Nanobody mutations against the cytochrome SoxX

The target is the sulfur oxidation c-type cytochrome SoxX from Pseudomonadota.

Target sequence: MMLKKSLVLTAVACLGLPMVSMAEEPPIEAYKAWTATKDHTIWAPLGGLKGDPAKGRKLAIASAKGNCLACHELPIPEEGFHGEVGPNLSGLASRYTEGEIRMRIVDIQVLNPASLMPPMYKNPAELKNVAKKYVGRTILTAQEVEDVVAYLMTLK

Starting nanobody, numbered sequentially along its chain: QVQLVESGGGLVQAGGSLRLSCAASGFTFKPYLFAWYRQAPGKEREWVAAIMRFSPFSRYADSVKGRFTISRDNAKNTVYLQMNSLKPEDTAVYYCNVWTYDGGGPEKDYWGQGTQVTVSA

The predicted pose of the binder on its target:
Amino acid sequence: MMLKKSLVLTAVACLGLPMVSMAEEPPIEAYKAWTATKDHTIWAPLGGLKGDPAKGRKLAIASAKGNCLACHELPIPEEGFHGEVGPNLSGLASRYTEGEIRMRIVDIQVLNPASLMPPMYKNPAELKNVAKKYVGRTILTAQEVEDVVAYLMTLK
Amino acid sequence: QVQLVESGGGLVQAGGSLRLSCAASGFTFKPYLFAWYRQAPGKEREWVAAIMRFSPFSRYADSVKGRFTISRDNAKNTVYLQMNSLKPEDTAVYYCNVWTYDGGGPEKDYWGQGTQVTVSA
Repeated sequence: MMLKKSLVLTAVACLGLPMVSMAEEPPIEAYKAWTATKDHTIWAPLGGLKGDPAKGRKLAIASAKGNCLACHELPIPEEGFHGEVGPNLSGLASRYTEGEIRMRIVDIQVLNPASLMPPMYKNPAELKNVAKKYVGRTILTAQEVEDVVAYLMTLK
Repeated sequence: QVQLVESGGGLVQAGGSLRLSCAASGFTFKPYLFAWYRQAPGKEREWVAAIMRFSPFSRYADSVKGRFTISRDNAKNTVYLQMNSLKPEDTAVYYCNVWTYDGGGPEKDYWGQGTQVTVSA
């Protein structure tokens, strides 16, 4: 009697092992529509959101998010690799306004169709052949765009 | 000063091929992006292809994918556009475009004078 009860408890314990979650898909964020001026400036923050420059700095480093260092030099001396494929972003806020920077992060290909810089906030309805986890999604959320913009605005 | 000189345009029958060249010289700061644009009569200038100077990455407009190939020779500061399976719709003036950053100001681009491509039916 006791041996079969112990085996059942052992089997229940084995069945209690958590399945490895293969995919955690966060809720799809509604796209925050924006308007640019004729001179390609998005002066209003996406969704009225306020950016956090410290979070933006981390996002610029994060390879799964901004990944700016893959192509750009930045004043981030603790990171050993800075790509030089794109322009150096030091002093960026002395060269461009916040709205001009936001436009470039959202979709630089509106300004420069030849750019190979990925649009970080492309409307998902305009995308084709996306990986399943990106269906309905942007590379950065609207908050993450504003965080990166806030960080870049510190580069004088 | 930066100069961009396109060559290789001409008249060709539909289905034919042309190879455009753009020789770049005189830039103070290293360029990072080369592009081809075209402008047909009565139309706005449109982007055709782009390639990065220091990376194999290239992009093409949908209308030319599979028919056009952009390439570069960095030792000669020259970019090429191989145009195969040409169509009458490809008739345009083709312009070379180069982007650089100015070290202390906004990034800036430069344009060549263009080369005419005419594709007859």

All structures and binding effects described here are computed, not measured.

1. E107K reverses a charge in the nanobody's CDR3, where the glutamate makes a backbone hydrogen bond to target Y96. Predicted affinity falls sharply. The mutant cannot be placed reliably on SoxX, so there are no new contacts to explain the loss, and the starting design remains the template.

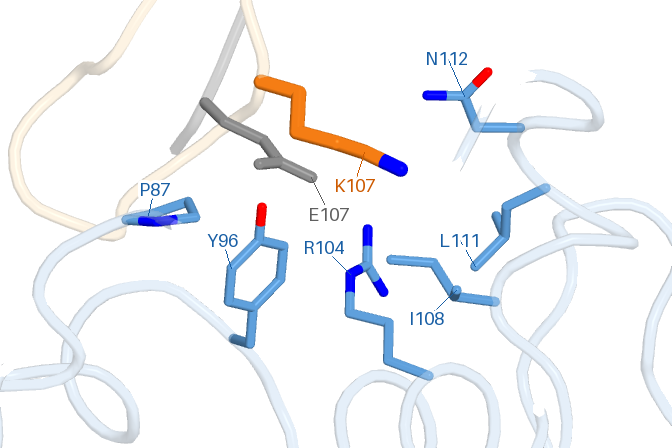
E107K near target Y96, R104 and I108, with the old side chain gray, the new one orange and target residues blue. Dashes in these pictures mark polar contacts in a single prediction; the text goes by what most predictions agree on, which may be fewer bonds.

2. P106R replaces a CDR3 proline that rests against target Y96. The mutant is predicted to bind more tightly and becomes the template. Arginine keeps the Y96 contact, hydrogen-bonds to the backbone of target R95 and forms a salt bridge with target E100, while binder E107 now pairs with target R104. These polar links probably outweigh the new arginine's closeness to the positive R104 and a lost contact between binder Y101 and target G86.

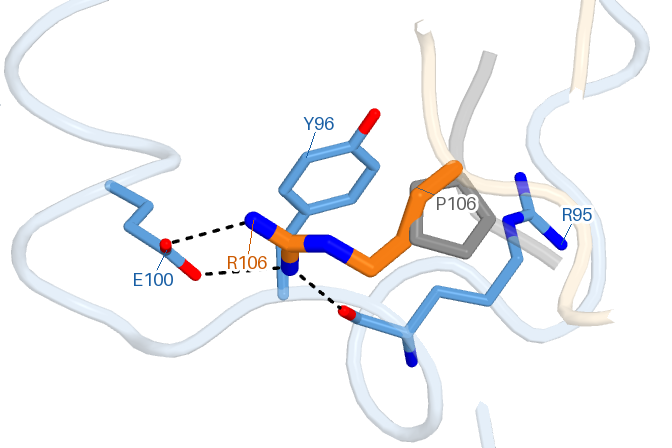
P106R with target R95, Y96 and E100.

3. E107I puts a branched hydrocarbon in place of the glutamate that bonds to target Y96 and R104. The result is a large predicted loss. Isoleucine only grazes Y96 and cannot form the salt bridge, suggesting that this spot needs a negative charge opposite R104.

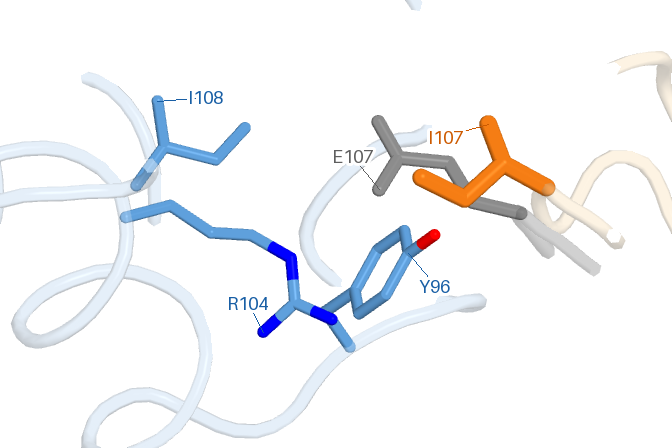
E107I with target Y96, R104 and I108.

4. S55R enlarges a CDR2 serine that just brushes target V85. The mutant ranks worse than the template. Arginine lies more fully against V85, so the contacts alone do not explain the drop.

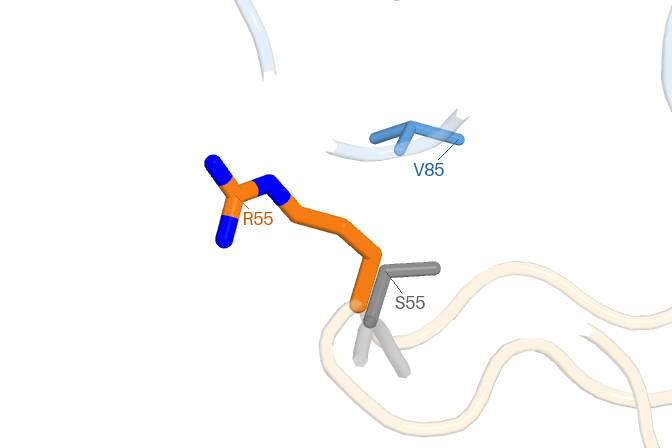
S55R with target V85.

5. R106V removes the CDR3 arginine that engages target R95, Y96 and E100. This mutation is expected to hurt. Valine retains only a faint contact with R95, probably because a short, neutral side chain has neither the reach nor the charge to pair with E100.

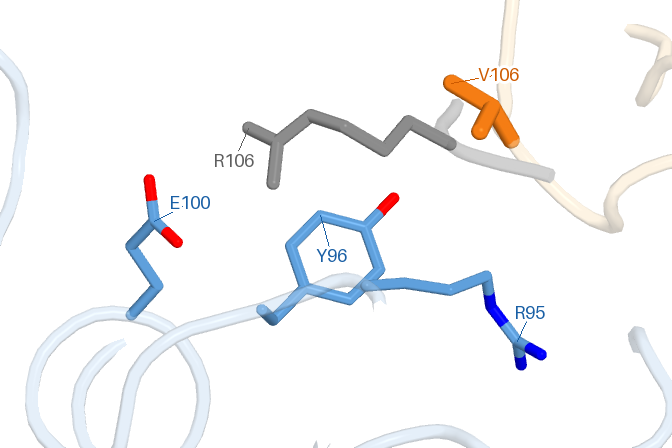
R106V with target R95, Y96 and E100.

6. Y101F takes the hydroxyl off a CDR3 tyrosine that sits against target P87. Predicted affinity is essentially unchanged, and the template keeps its tyrosine. Phenylalanine also sits on P87, which suggests that the ring supplies the contact and the hydroxyl adds little.

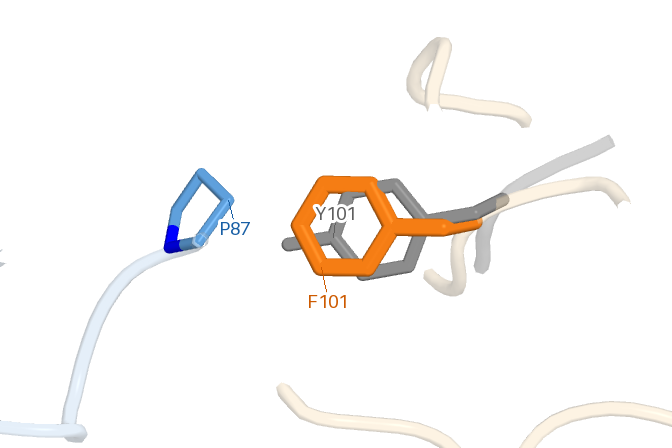
Y101F with target P87.

7. A50P+R59I+G105Q+R106F alters two loops. In CDR2, A50 touches target A114, while R59 bonds to the backbone of target P113 and S115 and leans on L116. In CDR3, G105 and R106 both hydrogen-bond to target R95, and R106 also engages Y96 and E100. The mutant ranks far worse. No reliable complex emerges, and although losing both arginines is a plausible cause, the four effects cannot be separated.

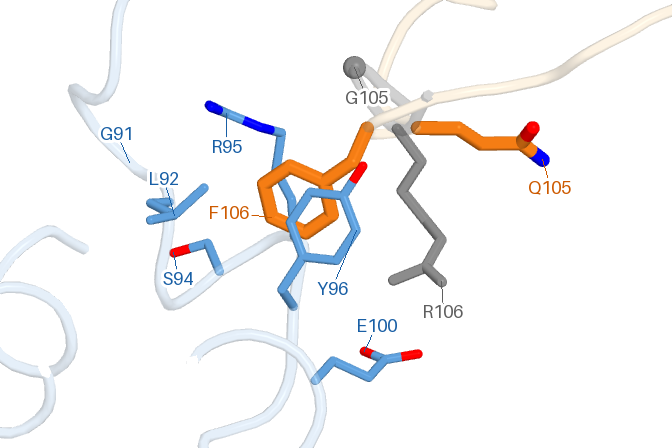
R106F and G105Q, with the mutant laid onto the template's pose, near target R95, Y96 and E100.

8. F57L+S58K+R106Q+E107G changes two CDR2 residues that skim target L116, along with the CDR3 pair that forms salt bridges to target E100 and R104. Predicted affinity falls steeply. L57 and K58 stay peripheral, Q106 keeps the bond to the target R95 backbone, and G107 hardly reaches target Y96. Both salt bridges are gone, which probably accounts for much of the loss.

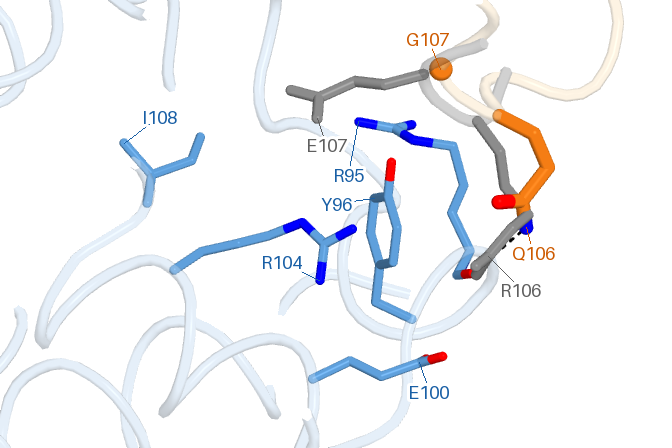
R106Q and E107G with target R95, Y96, E100 and R104.

9. R59Y substitutes a ring for the CDR2 arginine that bonds to the backbone of target P113 and S115 and lies against L116. The mutant is predicted to bind much more weakly. It has no dependable placement to inspect, but tyrosine presumably cannot reproduce the way arginine donates hydrogen bonds to neighboring backbone carbonyls.

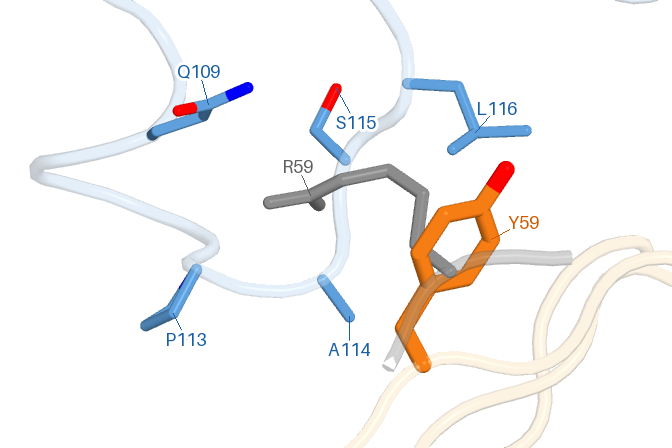
R59Y with target P113, A114, S115 and L116.

10. A35V+S55A+F57L+R106A spans all three CDRs. Binder A35, S55 and F57 lightly touch target A114, V85 and L116, respectively, while R106 holds target R95, Y96 and E100. The predicted loss is large. V35 settles against A114 and A55 against V85, but binder L33 loses its contact with A114, and A106 merely brushes Y96. The added nonpolar contact apparently cannot make up for the missing arginine, though no mutation is isolated here.

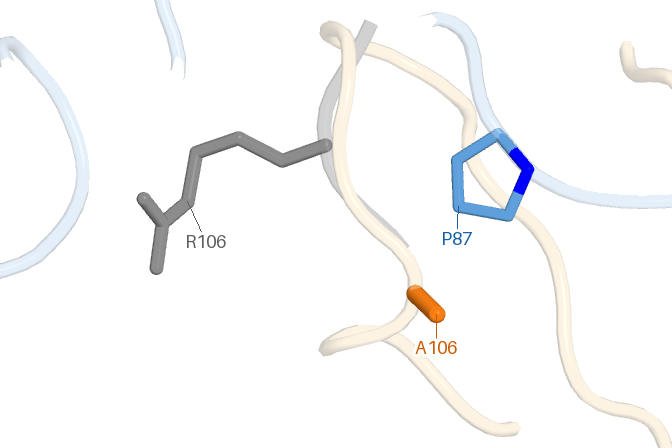
R106A, with the template laid onto the mutant's pose, near target P87.

11. R106Q, now on its own, puts a neutral amide in place of the arginine that contacts target R95, Y96 and E100. It ranks far worse. Glutamine scarcely touches R95, and binder E107 loses its backbone bond to Y96. Polarity alone seems insufficient, and the arginine may also help to position its neighbor.

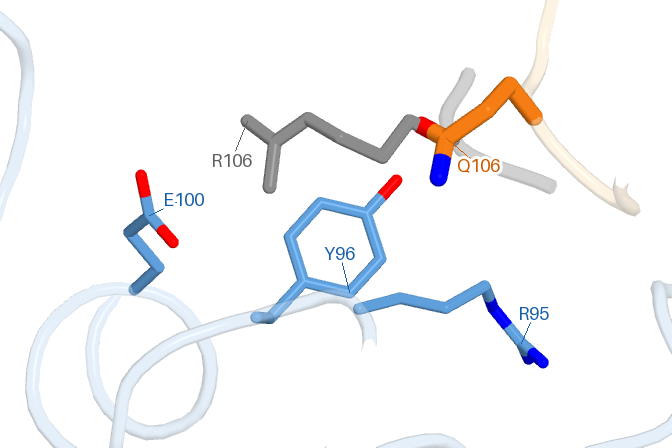
R106Q with target R95, Y96 and E100.

12. S58F+W99T+Y101W+G105W redistributes aromatic side chains. In CDR2, S58 grazes target L116. In CDR3, W99 lies against and hydrogen-bonds to target N112, Y101 covers target P87, and G105 makes a backbone bond to target R95. The combination is expected to hurt. W105 gains broad contact with target P87, L89, L92, Y96 and R104, plus a backbone bond to Y96, and W101 stays on P87. However, T99 nearly loses N112 and the salt bridge from binder E107 to target R104 breaks, which may cost more than the new packing returns.

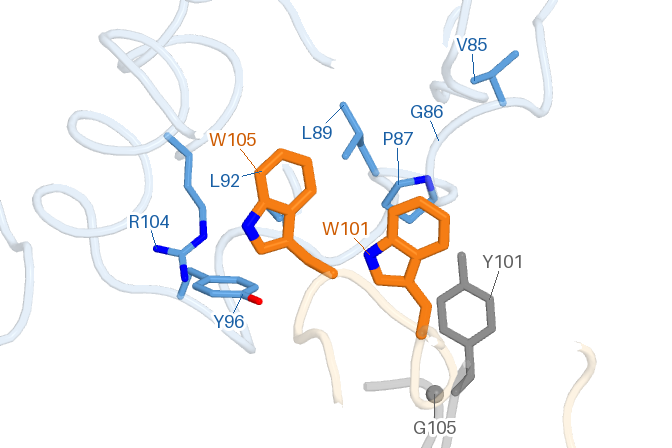
G105W and Y101W, with the template laid onto the mutant's pose, near target P87, L89, L92, Y96 and R104.

13. F34K+G104R+R106Y+D109Q changes CDR1 and CDR3. Binder F34 and D109 have no persistent target contact, G104 skims target R95, and R106 engages target R95, Y96 and E100. Predicted affinity falls a long way. K34 and Q109 make no lasting contact, the new binder R104 only skims R95, and Y106 rests on R95 without the arginine's polar bonds. That fits the earlier losses at 106, although the other mutations add positive net charge and may contribute.

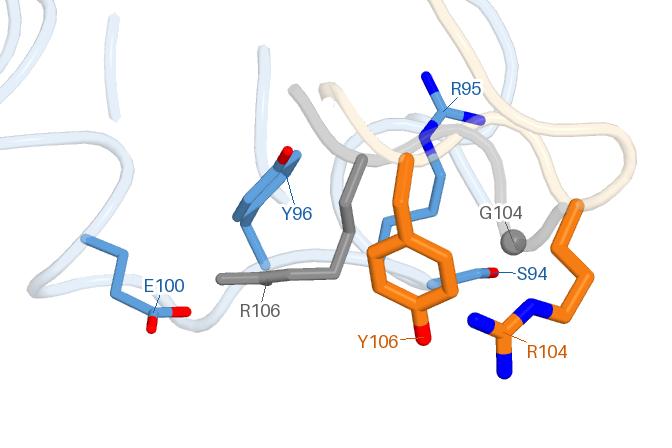
R106Y and G104R with target S94, R95, Y96 and E100.

14. F54R replaces a CDR2 phenylalanine that has no persistent target contact. Predicted affinity rises, and the mutation joins P106R in the template. R54 forms a salt bridge with target E84, so the gain probably comes from giving an idle position the length and charge to reach an acidic loop residue.

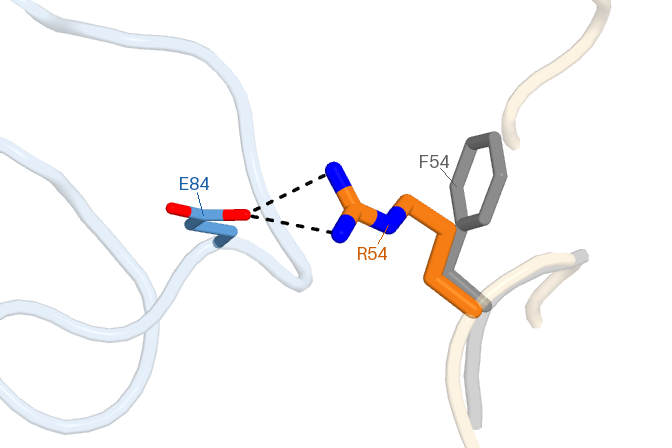
F54R with target E84.

15. R59Q shortens and neutralizes the CDR2 arginine that contacts target P113, S115 and L116. The mutant is predicted to bind far more weakly. Glutamine still lies against L116 but loses the hydrogen bonds to the target backbone, pointing to those bonds as the arginine's main contribution.

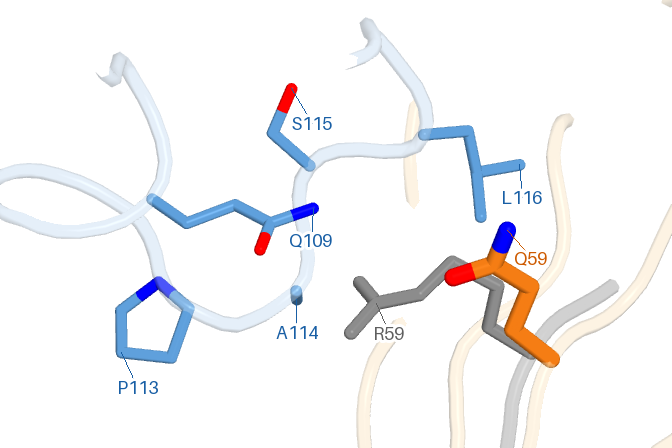
R59Q with target P113, A114, S115 and L116.

16. R106L puts a nonpolar side chain where arginine meets target R95, Y96 and E100. It is expected to hurt badly. Leucine preserves the Y96 contact, and binder S55 settles against target V85, but the hydrogen bond and salt bridge disappear. Packing on Y96 appears to be only part of what this position provides.

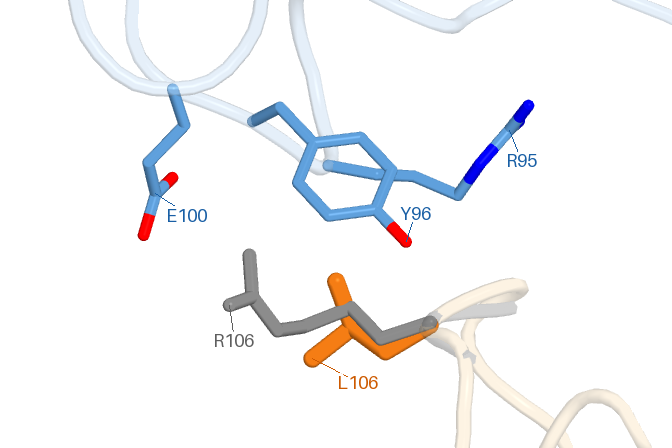
R106L with target R95, Y96 and E100.

17. M52L+R53V+F57L+S58T reworks CDR2. M52 lies against target V85 and L116, R53 has no lasting contact, F57 rests on V85 in this template, and S58 brushes L116. The mutant ranks better, and all four mutations are kept. L52 holds the methionine's contacts, V53 stays clear of the target, and L57 and T58 only graze L116. The contacts do not explain the predicted gain, and no single mutation can be credited.

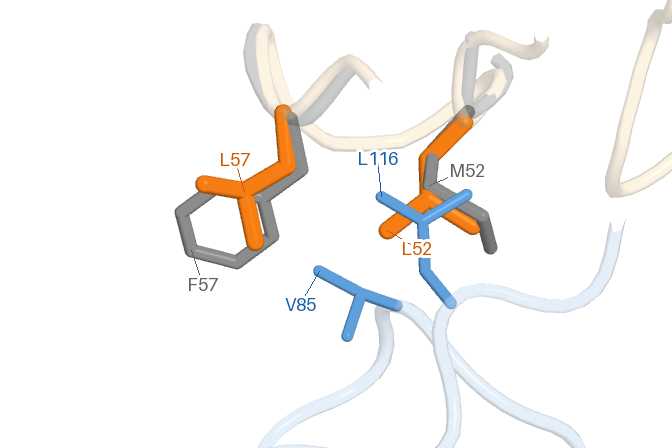
M52L and F57L with target V85 and L116.

The best design is this last mutant, M52L+R53V+F54R+F57L+S58T+P106R. It is predicted to bind far more tightly than the starting nanobody, and its interface is modelled with confidence.

Final sequence: QVQLVESGGGLVQAGGSLRLSCAASGFTFKPYLFAWYRQAPGKEREWVAAILVRSPLTRYADSVKGRFTISRDNAKNTVYLQMNSLKPEDTAVYYCNVWTYDGGGREKDYWGQGTQVTVSA

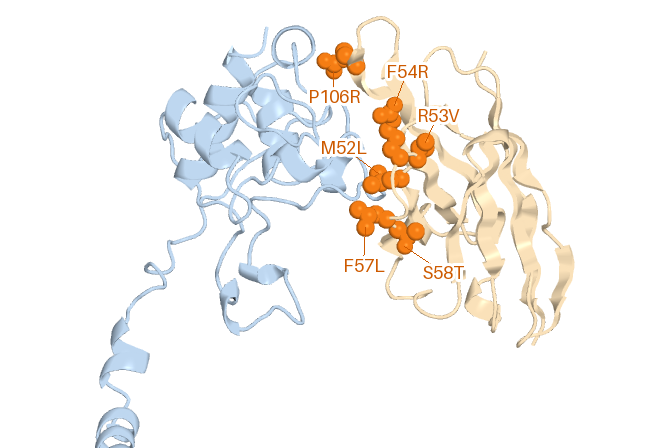
The whole final complex, with SoxX pale blue, the nanobody pale orange and side chains that differ from the start as orange spheres.

The predictions favor complementary charges facing the helical part of the site. Binder R106 pairs with target E100 and binder E107 with target R104, while binder residues 105 to 107 make backbone hydrogen bonds with target R95 and Y96. Against the target's loops, they favor arginine at binder 59, bonding to the backbone of P113 through S115, and arginine at binder 54, reaching E84.

Nonpolar and aromatic side chains fill in around these anchors. Binder L33, Y37, W47 and A50 surround target A114, binder L52 covers target V85 and L116, and binder W99 meets target N112. Either tyrosine or phenylalanine at binder 101 suits target P87.

The changes to avoid, on these predictions, are neutral replacements for binder R59 or R106, loss of the acid at 107, and arginine at 55. Extra packing does not rescue any tested mutant that gives up one of the polar anchors.